Engineer: The target is a type II toxin-antitoxin system VapC family toxin from Acinetobacter, and the sequence below may be only one domain of it. The binder is a minibinder.

Target sequence: MTQSYVFDTNAILYALMKGVHIEKNLHSISVITEMELLSYSKLTLQDEVTLRGILSFFHCVELTQEIKQHAIWFRKNTGLKLPDSIVAATSLFCNCTLITSDKKLLNTPHIQTISFEKLYGI

Starting binder sequence: NLSPAEIQREYQRLARLLIEGLMEEAGLISPREEIRELLREGRREEALRVAEEFDYDPEEFEEIGAE

The predicted pose of the binder on its target:
């Protein structure tokens, strides 16, 4: 049990698609992931209720001043776009490995990353 | 009262909806649209492989082909 991870948006979607068990109250997401999932205009009201229930399994890490400072550094020094810079900064702040399939994030210095496929063997 | 299988099907449906939305925002063709285009081109085996990758069941696949 019980390493804590930061999930990016696609990692959550793959977990739902494949039926992977997600431990309640163990893992984290950035504000970017929460906003990306909840902002899709074609979600019905019931879809949003279901999605919010799934997201309640995670700690949504707030965009603190420290995370902003990290995100500014990542954007300036790694070429990450701002949303990915915030995701990387959240992982650094939490000191948690980021689950991502994005090649730029996987190669980002100063954070630890793992692909969904490697972590769950699928 | 939903069974575990029914809950998982609902999660898969929601995940597919969101993946399609993210692909649309990136300017990519959605899996549903890709299947439809492949079927219109007579490339049924390729369409089936896409459907398998995104867990479309046979009924869903036939619905896309009828569109």

The structures here are computer models, and every verdict on binding is inferred from how those modelled interfaces score, not from a measurement. To begin, position 22 in the binder's first helix holds a leucine. Would p.Leu22Arg likely compromise the hold of the binder on the target?

Analyst: Unlikely; the hold is predicted to tighten, so arginine joins the parent sequence. In the model, the binder's Leu22 sits at the edge of the target's Thr9, Asn10 and Leu13 without making much of any of them. Arg22 lies against Thr9, hydrogen-bonds to Asn10 and forms a salt bridge with Glu36, all on the target. The likely reason is that a long, positively charged side chain suits this polar, partly acidic patch better than a greasy one.

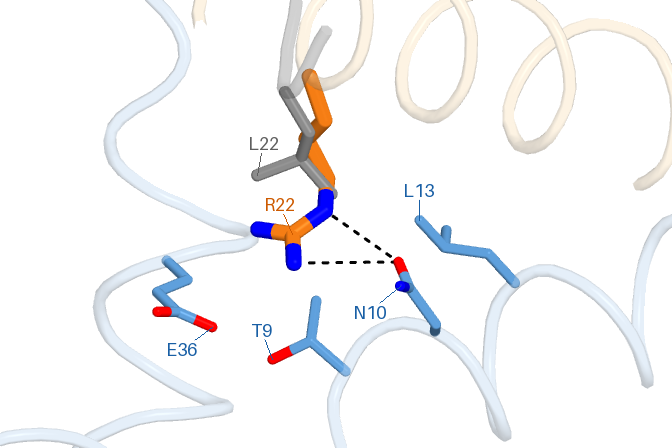
Close-up of p.Leu22Arg, with the old side chain in gray, the new one in orange and the target's Thr9, Asn10, Leu13 and Glu36 in blue. These views use one predicted model apiece and draw its polar contacts as dashes; the discussion ignores those that don't recur across predictions.

Engineer: Next is position 11, earlier in the same helix. Were the binder to carry p.Tyr11Gln, how would it fare against the target relative to the parent sequence?

Analyst: Likely on par with it, by the predictions, so the tyrosine stays. The binder's Tyr11 rests on the target's Leu16, Thr50 and Ile54. Gln11 keeps Leu16 and Ile54 but gives up Thr50. Two contacts elsewhere also drop out of the model: the binder's Gln8 no longer bonds to the backbone of the target's Leu16, and the binder's Leu18 no longer touches Leu43. Those losses would suggest a weaker design, so the contacts don't explain the even result.

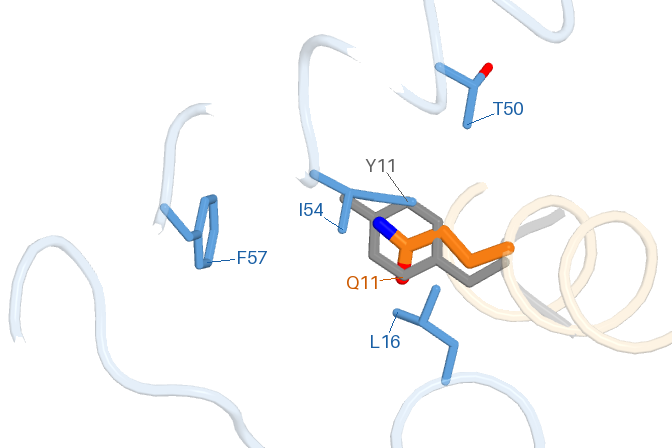
Close-up of p.Tyr11Gln, with the target's Leu16, Thr50, Ile54 and Phe57.

Engineer: This round has two substitutions, both in helix 1: p.Tyr11Leu/p.Arg22Gln. In what direction, if any, would the pair move binding to the target?

Analyst: Downward, according to the predictions, and neither change is kept. Leu11 touches only the target's Ile54, where Tyr11 also reached Leu16 and Thr50. Gln22 still hydrogen-bonds to the target's Asn10, but the packing on Thr9 and the salt bridge with Glu36 are gone. Glutamine carries no charge, so it cannot replace that salt bridge. Because the substitutions came together, this round can't say which one does the harm.

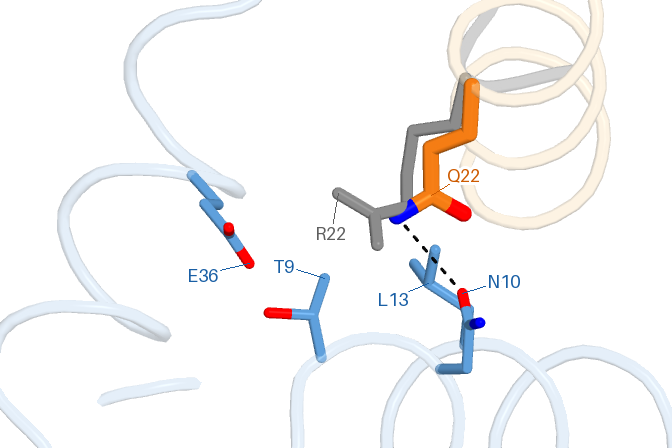
Close-up of p.Arg22Gln, with the target's Thr9, Asn10, Leu13 and Glu36.

Engineer: Another pair in helix 1, again including position 11: p.Tyr11Ile/p.Gly21Ile. Would it leave the binder binding the target any differently from the parent sequence?

Analyst: Yes, more strongly, as modelled, and both isoleucines are carried forward. Ile11 keeps only the target's Leu16 from the tyrosine's old contacts. At position 21, glycine has no side chain to offer and merely sits near the target's Tyr40; Ile21 packs against that ring. The binder's Arg22 now also packs on and hydrogen-bonds to Tyr40, and its Arg16 reaches Met17.

There are losses too. The binder's Gln8 gives up its bond to the backbone of Leu16, Arg13 its salt bridge with the target's Asp47, and Leu17 its contact with Tyr40. The new greasy surface against Tyr40 may be what pays for them, but the two substitutions are never separated, so the credit stays shared.

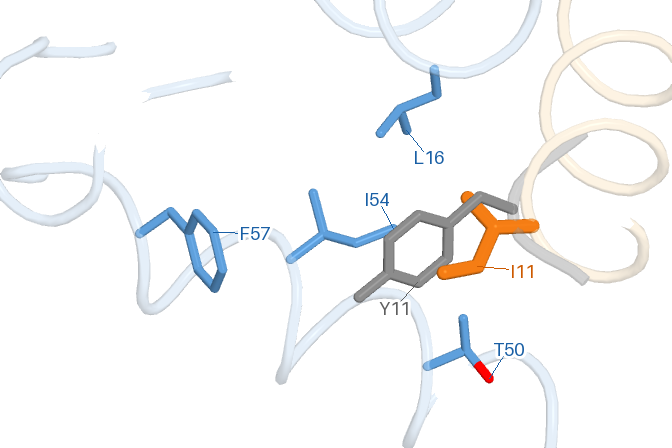
Close-up of p.Tyr11Ile, with the target's Leu16, Thr50, Ile54 and Phe57.

Engineer: Now position 19, also in helix 1. Does p.Ile19Leu weaken the interaction between the binder and the target?

Analyst: No, the interaction is predicted to be essentially unaffected, and isoleucine stays. Ile19 sits against the target's Leu13, Tyr14 and Met17. Leu19 holds all of these and adds Asn10. The two side chains are the same size and equally greasy, which probably explains why the swap matters so little.

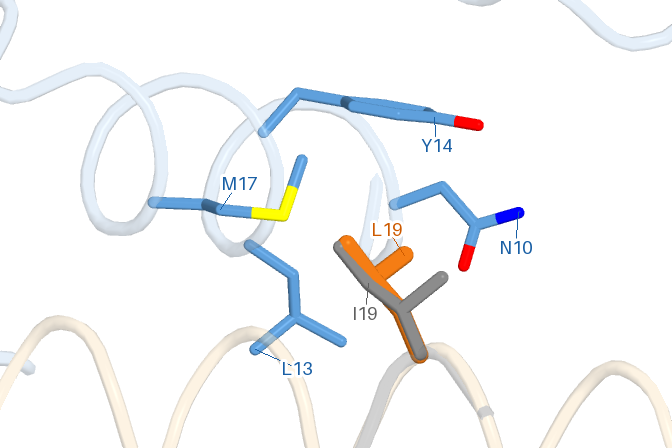
Close-up of p.Ile19Leu, with the target's Asn10, Leu13, Tyr14 and Met17.

Engineer: Position 55 lies in a loop, well away from helix 1 in sequence. Would p.Asp55Glu likely compromise the hold of the binder on the target?

Analyst: Unlikely; the hold would probably tighten, on these predictions, and glutamate enters the parent sequence. The binder's Asp55 comes near the target's Met17 and Lys18 without settling on either. Glu55 packs on both and forms a salt bridge with Lys18. The charge is unchanged, so the extra length of glutamate is the likely difference.

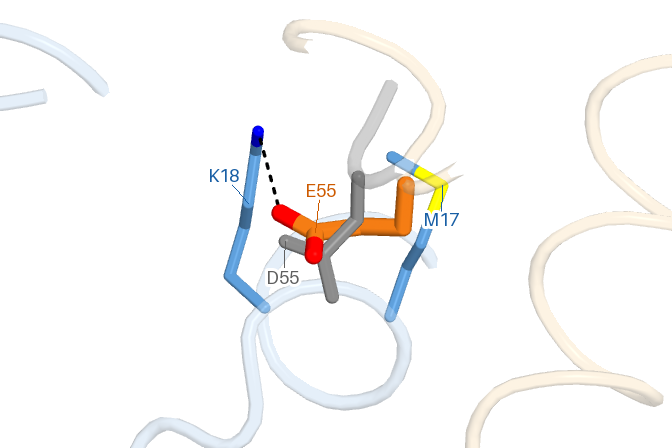
Close-up of p.Asp55Glu, with the target's Met17 and Lys18.

Engineer: A pair that joins helix 1 and that loop: p.Leu18Tyr/p.Glu55Met. Were the binder to carry it, how would it fare against the target relative to the parent sequence?

Analyst: Likely worse, the predictions say, so both positions revert. That is surprising from the contacts at position 18. The binder's Leu18 packs on the target's Leu13, Tyr40 and Leu51; Tyr18 keeps those, adds Leu37 and Leu43, and hydrogen-bonds to the backbone of Glu36 and Leu37. At position 55, methionine still packs on Met17 and Lys18, but having no charge it loses the salt bridge with Lys18. That loss may contribute, though this round can't divide the blame.

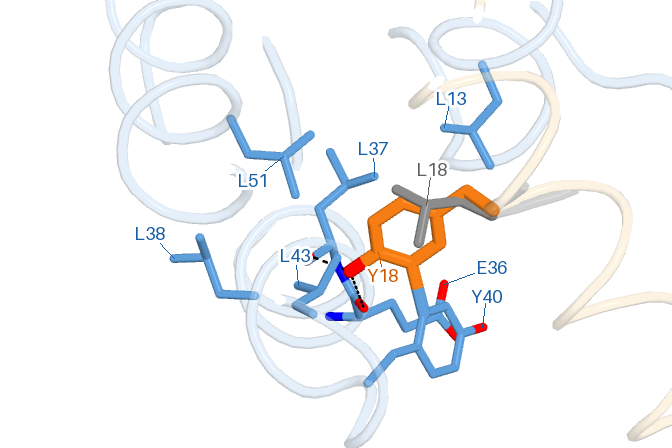
Close-up of p.Leu18Tyr, with the target's Leu13, Glu36, Leu37, Leu38, Tyr40, Leu43 and Leu51.

Engineer: Back to p.Ile19Leu, this time in a parent sequence that carries Glu55. In what direction, if any, would it move binding to the target?

Analyst: No direction; it is again predicted to stay put, and isoleucine remains. The contacts repeat as well: Leu19 keeps the target's Leu13, Tyr14 and Met17 and adds Asn10. Position 19 seems to accept either of these similar side chains, whichever residue is at 55.

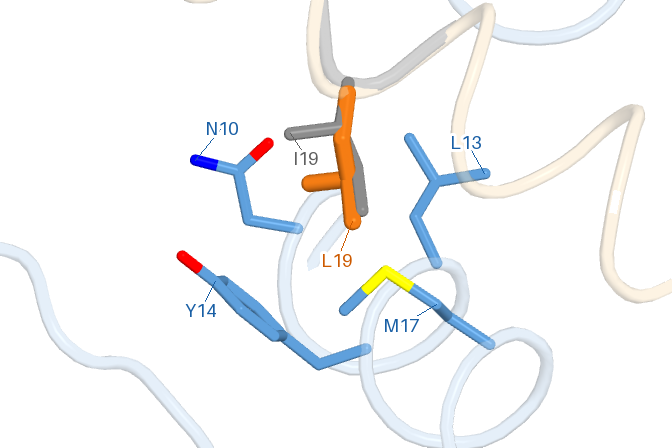
Close-up of p.Ile19Leu in the newer parent sequence, with the target's Asn10, Leu13, Tyr14 and Met17.

Engineer: Position 18 again, now on its own. Would p.Leu18Phe leave the binder binding the target any differently from the parent sequence?

Analyst: Yes, more weakly, by prediction, so leucine stays. Phe18 holds the target's Leu13, Tyr40 and Leu51 and picks up Leu43. Meanwhile the binder's Arg22 loses both its packing on Tyr40 and its hydrogen bond to it. A plausible reading is that the bulkier ring disturbs its surroundings, costing more than its own added contact returns.

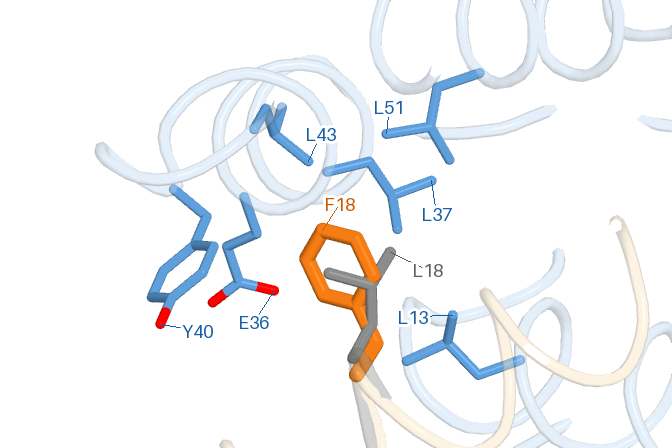
Close-up of p.Leu18Phe, with the target's Leu13, Glu36, Leu37, Tyr40, Leu43 and Leu51.

Engineer: Position 8 is near the start of helix 1. Does p.Gln8Met weaken the interaction between the binder and the target?

Analyst: No, the model has the interaction essentially unaffected, and glutamine is retained. In the current parent sequence the binder's Gln8 only skirts the target's Leu16 and Gly19, and Met8 makes no lasting contact at all. With so little at stake here, an even result is unsurprising.

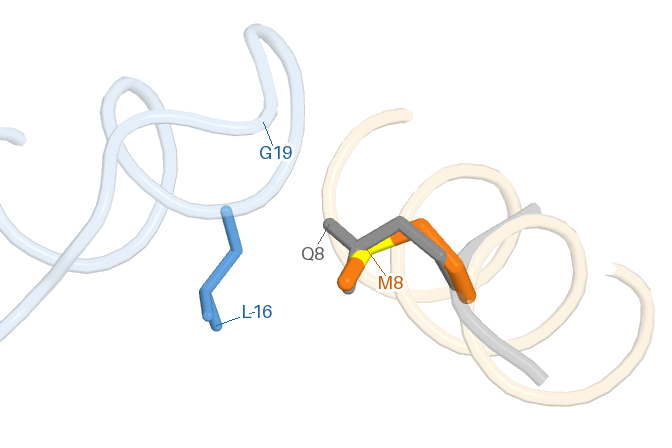
Close-up of p.Gln8Met, with the target's Leu16 and Gly19.

Engineer: A different side chain at position 19: would p.Ile19Met likely compromise the hold of the binder on the target?

Analyst: Yes, the predictions have it likely compromising the hold, so isoleucine stays. Met19 still packs on the target's Leu13 and Tyr14 but no longer on Met17. Leucine kept that Met17 contact and held level, so losing it is a reasonable suspect. Being greasy is evidently not enough at this position.

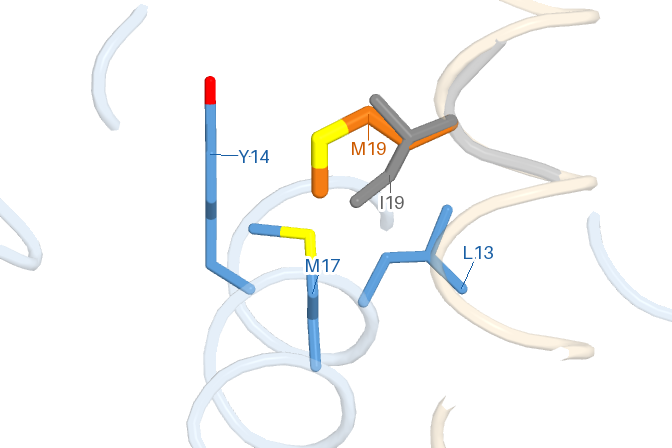
Close-up of p.Ile19Met, with the target's Leu13, Tyr14 and Met17.

Engineer: p.Arg22Gln appeared earlier alongside a second substitution. Were the binder to carry it alone, how would it fare against the target relative to the parent sequence?

Analyst: Likely worse, as predicted, and arginine is kept. Gln22 retains hydrogen bonds to the target's Asn10 and Tyr40, but it loses the packing on Thr9 and Tyr40 and the salt bridge with Glu36. Glutamine is shorter and uncharged, which probably accounts for the drop. This isolates the substitution in the current parent sequence: here, arginine's contribution goes beyond hydrogen bonding.

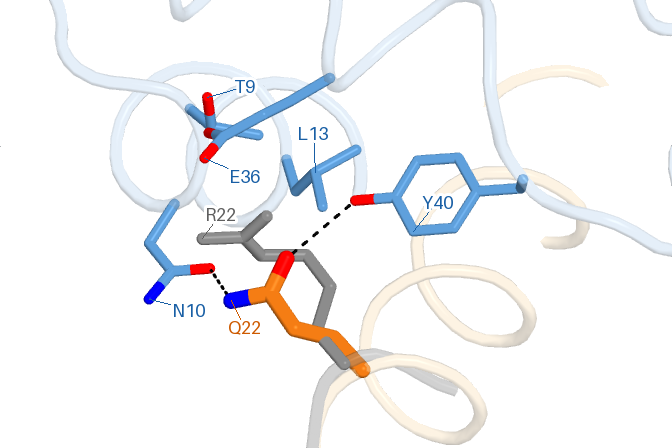
Close-up of p.Arg22Gln made alone, with the target's Thr9, Asn10, Leu13, Glu36 and Tyr40.

Engineer: Further along helix 1 is position 25. In what direction, if any, would p.Glu25Pro move binding to the target?

Analyst: Downward, and by a large margin in the predictions; glutamate stays. Contacts at the position can't explain the size of the fall, since the binder's Glu25 only grazes the target's Tyr40 and Pro25 makes no steady contact. The likelier cause is the helix itself. Proline disrupts helices, and this one carries most of the interface.

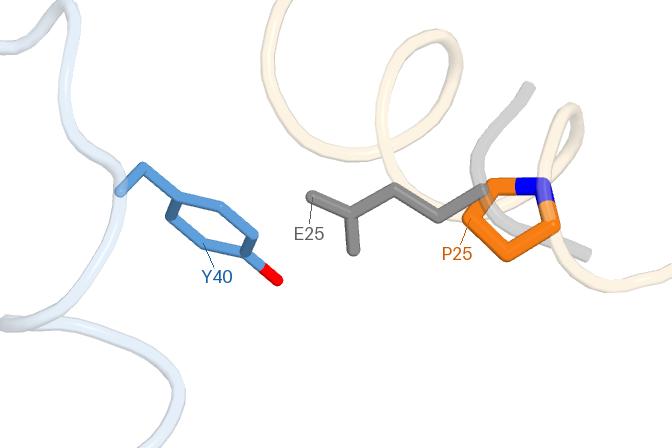
Close-up of p.Glu25Pro, with the target's Tyr40.

Engineer: At loop position 55, a reversal of charge. Would p.Glu55Arg leave the binder binding the target any differently from the parent sequence?

Analyst: No, essentially no differently, by prediction, and glutamate remains. Arg55 still packs on the target's Met17 and Lys18, although its positive charge now sits close to that of Lys18. The binder's Glu53 also loses its backbone hydrogen bond to Lys18. Since the result is level anyway, the salt bridge seems less essential than it looked; a side chain long enough to cover Met17 and Lys18 may matter more.

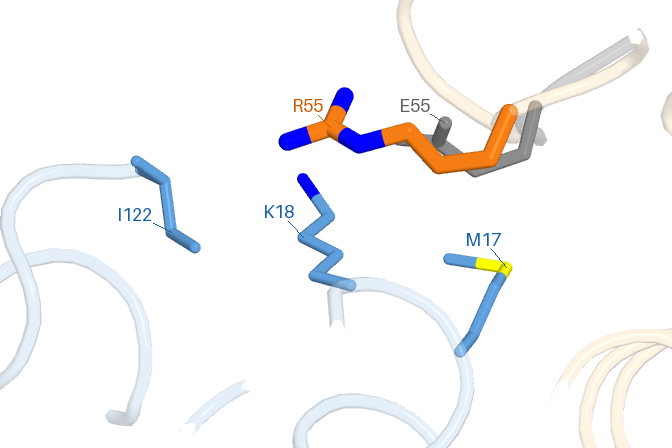
Close-up of p.Glu55Arg, with the target's Met17, Lys18 and Ile122.

Engineer: Position 52 is in helix 3, just before that loop. Does p.Glu52Tyr weaken the interaction between the binder and the target?

Analyst: No, the interaction is predicted to be essentially unaffected, and glutamate stays. Glu52 is only loosely near the target's Lys18. With tyrosine there, the binder's backbone at position 52 hydrogen-bonds to Lys18, but the new ring itself finds nothing on the target. That probably leaves little for the substitution to change.

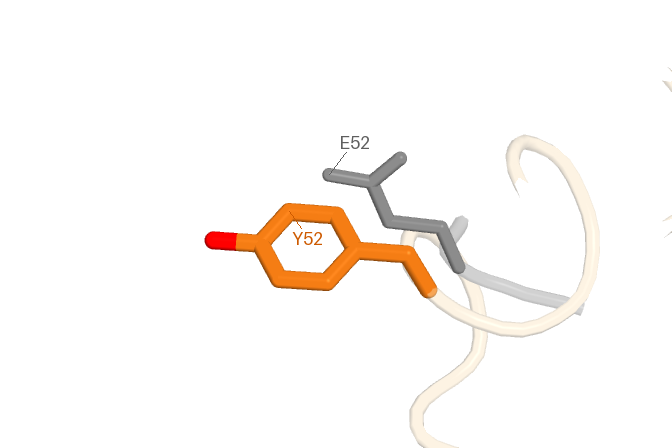
Close-up of p.Glu52Tyr, where no target residue is close enough to be drawn.

Engineer: Position 10, near the start of helix 1, carries a negative charge. Would p.Glu10Arg likely compromise the hold of the binder on the target?

Analyst: Unlikely; the hold would probably tighten, on the predictions, and arginine is carried forward. The contacts barely account for it: Glu10 has no steady partner in the parent sequence, and Arg10 only comes near the target's Gln46. One tentative reason is charge. In the starting model Glu10 lay close to the target's Asp47, which is also negative, and arginine removes that repulsion.

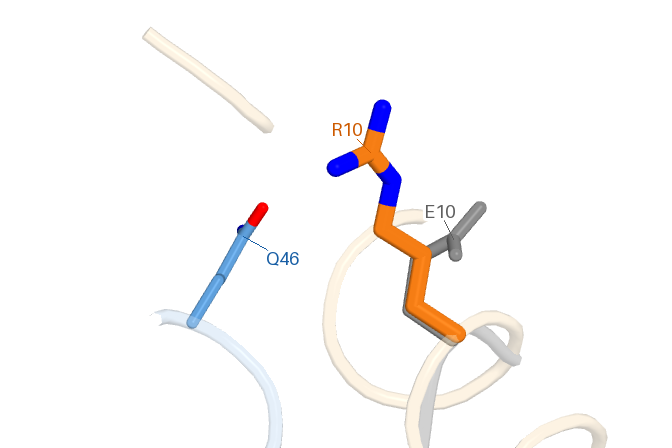
Close-up of p.Glu10Arg, with the target's Gln46.

Engineer: Position 19 once more, with a smaller side chain. Were the binder to carry p.Ile19Val, how would it fare against the target relative to the parent sequence?

Analyst: Likely worse, the predictions indicate, so isoleucine holds its place. Val19 keeps the target's Leu13 and Tyr14 but loses Met17, just as methionine did. The binder's Phe54, in helix 3, also loses its contact with Tyr14. Valine is one carbon shorter, which probably leaves it short of Met17.

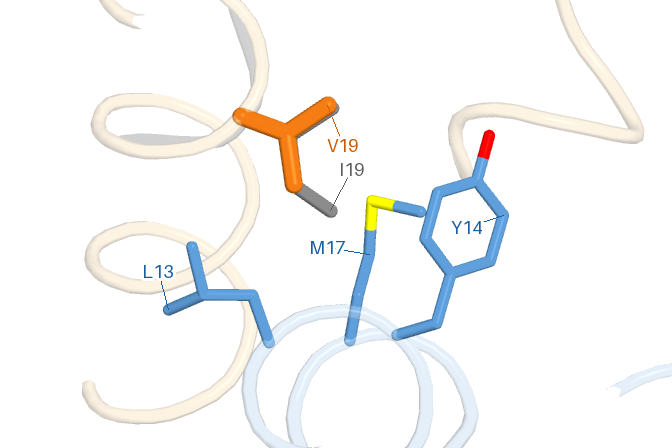
Close-up of p.Ile19Val, with the target's Leu13, Tyr14 and Met17.

Engineer: Which sequence stands as the best overall, then?

Analyst: The parent sequence as it was after p.Glu10Arg. It differs from the start by p.Glu10Arg, p.Tyr11Ile, p.Gly21Ile, p.Leu22Arg and p.Asp55Glu. It is predicted to bind far better than the starting design, through a confidently modelled interface, though whether it really binds is unknown.

Final binder sequence: NLSPAEIQRRIQRLARLLIEIRMEEAGLISPREEIRELLREGRREEALRVAEEFEYDPEEFEEIGAE

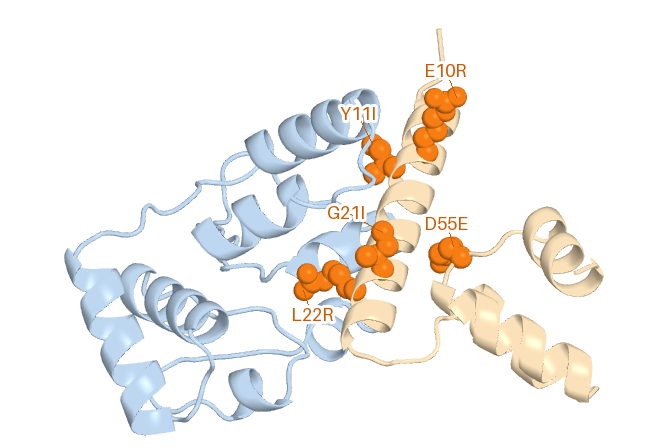
The whole final complex, with the target in pale blue, the binder in pale orange and the side chains that differ from the start as orange spheres.

Engineer: What does this target want from a binder?

Analyst: The predictions favor an intact first helix that lays a greasy face on the target's Leu13, Met17, Tyr40 and Leu51, with charged side chains at its edges. Position 18 wants leucine: phenylalanine alone is predicted to be worse, and tyrosine also fails, though only alongside another change. Position 19 wants isoleucine or leucine, while methionine and valine both lose the target's Met17 and fall behind.

Position 22 wants arginine, for Thr9, Asn10, Glu36 and Tyr40. Position 55 wants length: glutamate improves on aspartate, and arginine matches glutamate. At position 10, arginine is favored over glutamate, for reasons the contacts leave unclear. Isoleucines at 11 and 21 help as a pair, with their separate shares unknown.

Some binder residues hold central contacts but were never varied, so they are best left alone until tested. Gln12 bonds through its side chain to the backbone of Met17, Leu14 packs on Asp47, Thr50 and Leu51, and Ala15 nestles against Leu13, Leu16 and Met17. Positions 8 and 52 look tolerant of the one substitution tried at each.

What to avoid is proline at position 25 in the helix, an aromatic ring at position 18, and an uncharged stand-in for Arg22. Contact lists also need caution: Tyr18 and Phe18 both gained contacts in designs predicted to bind less well.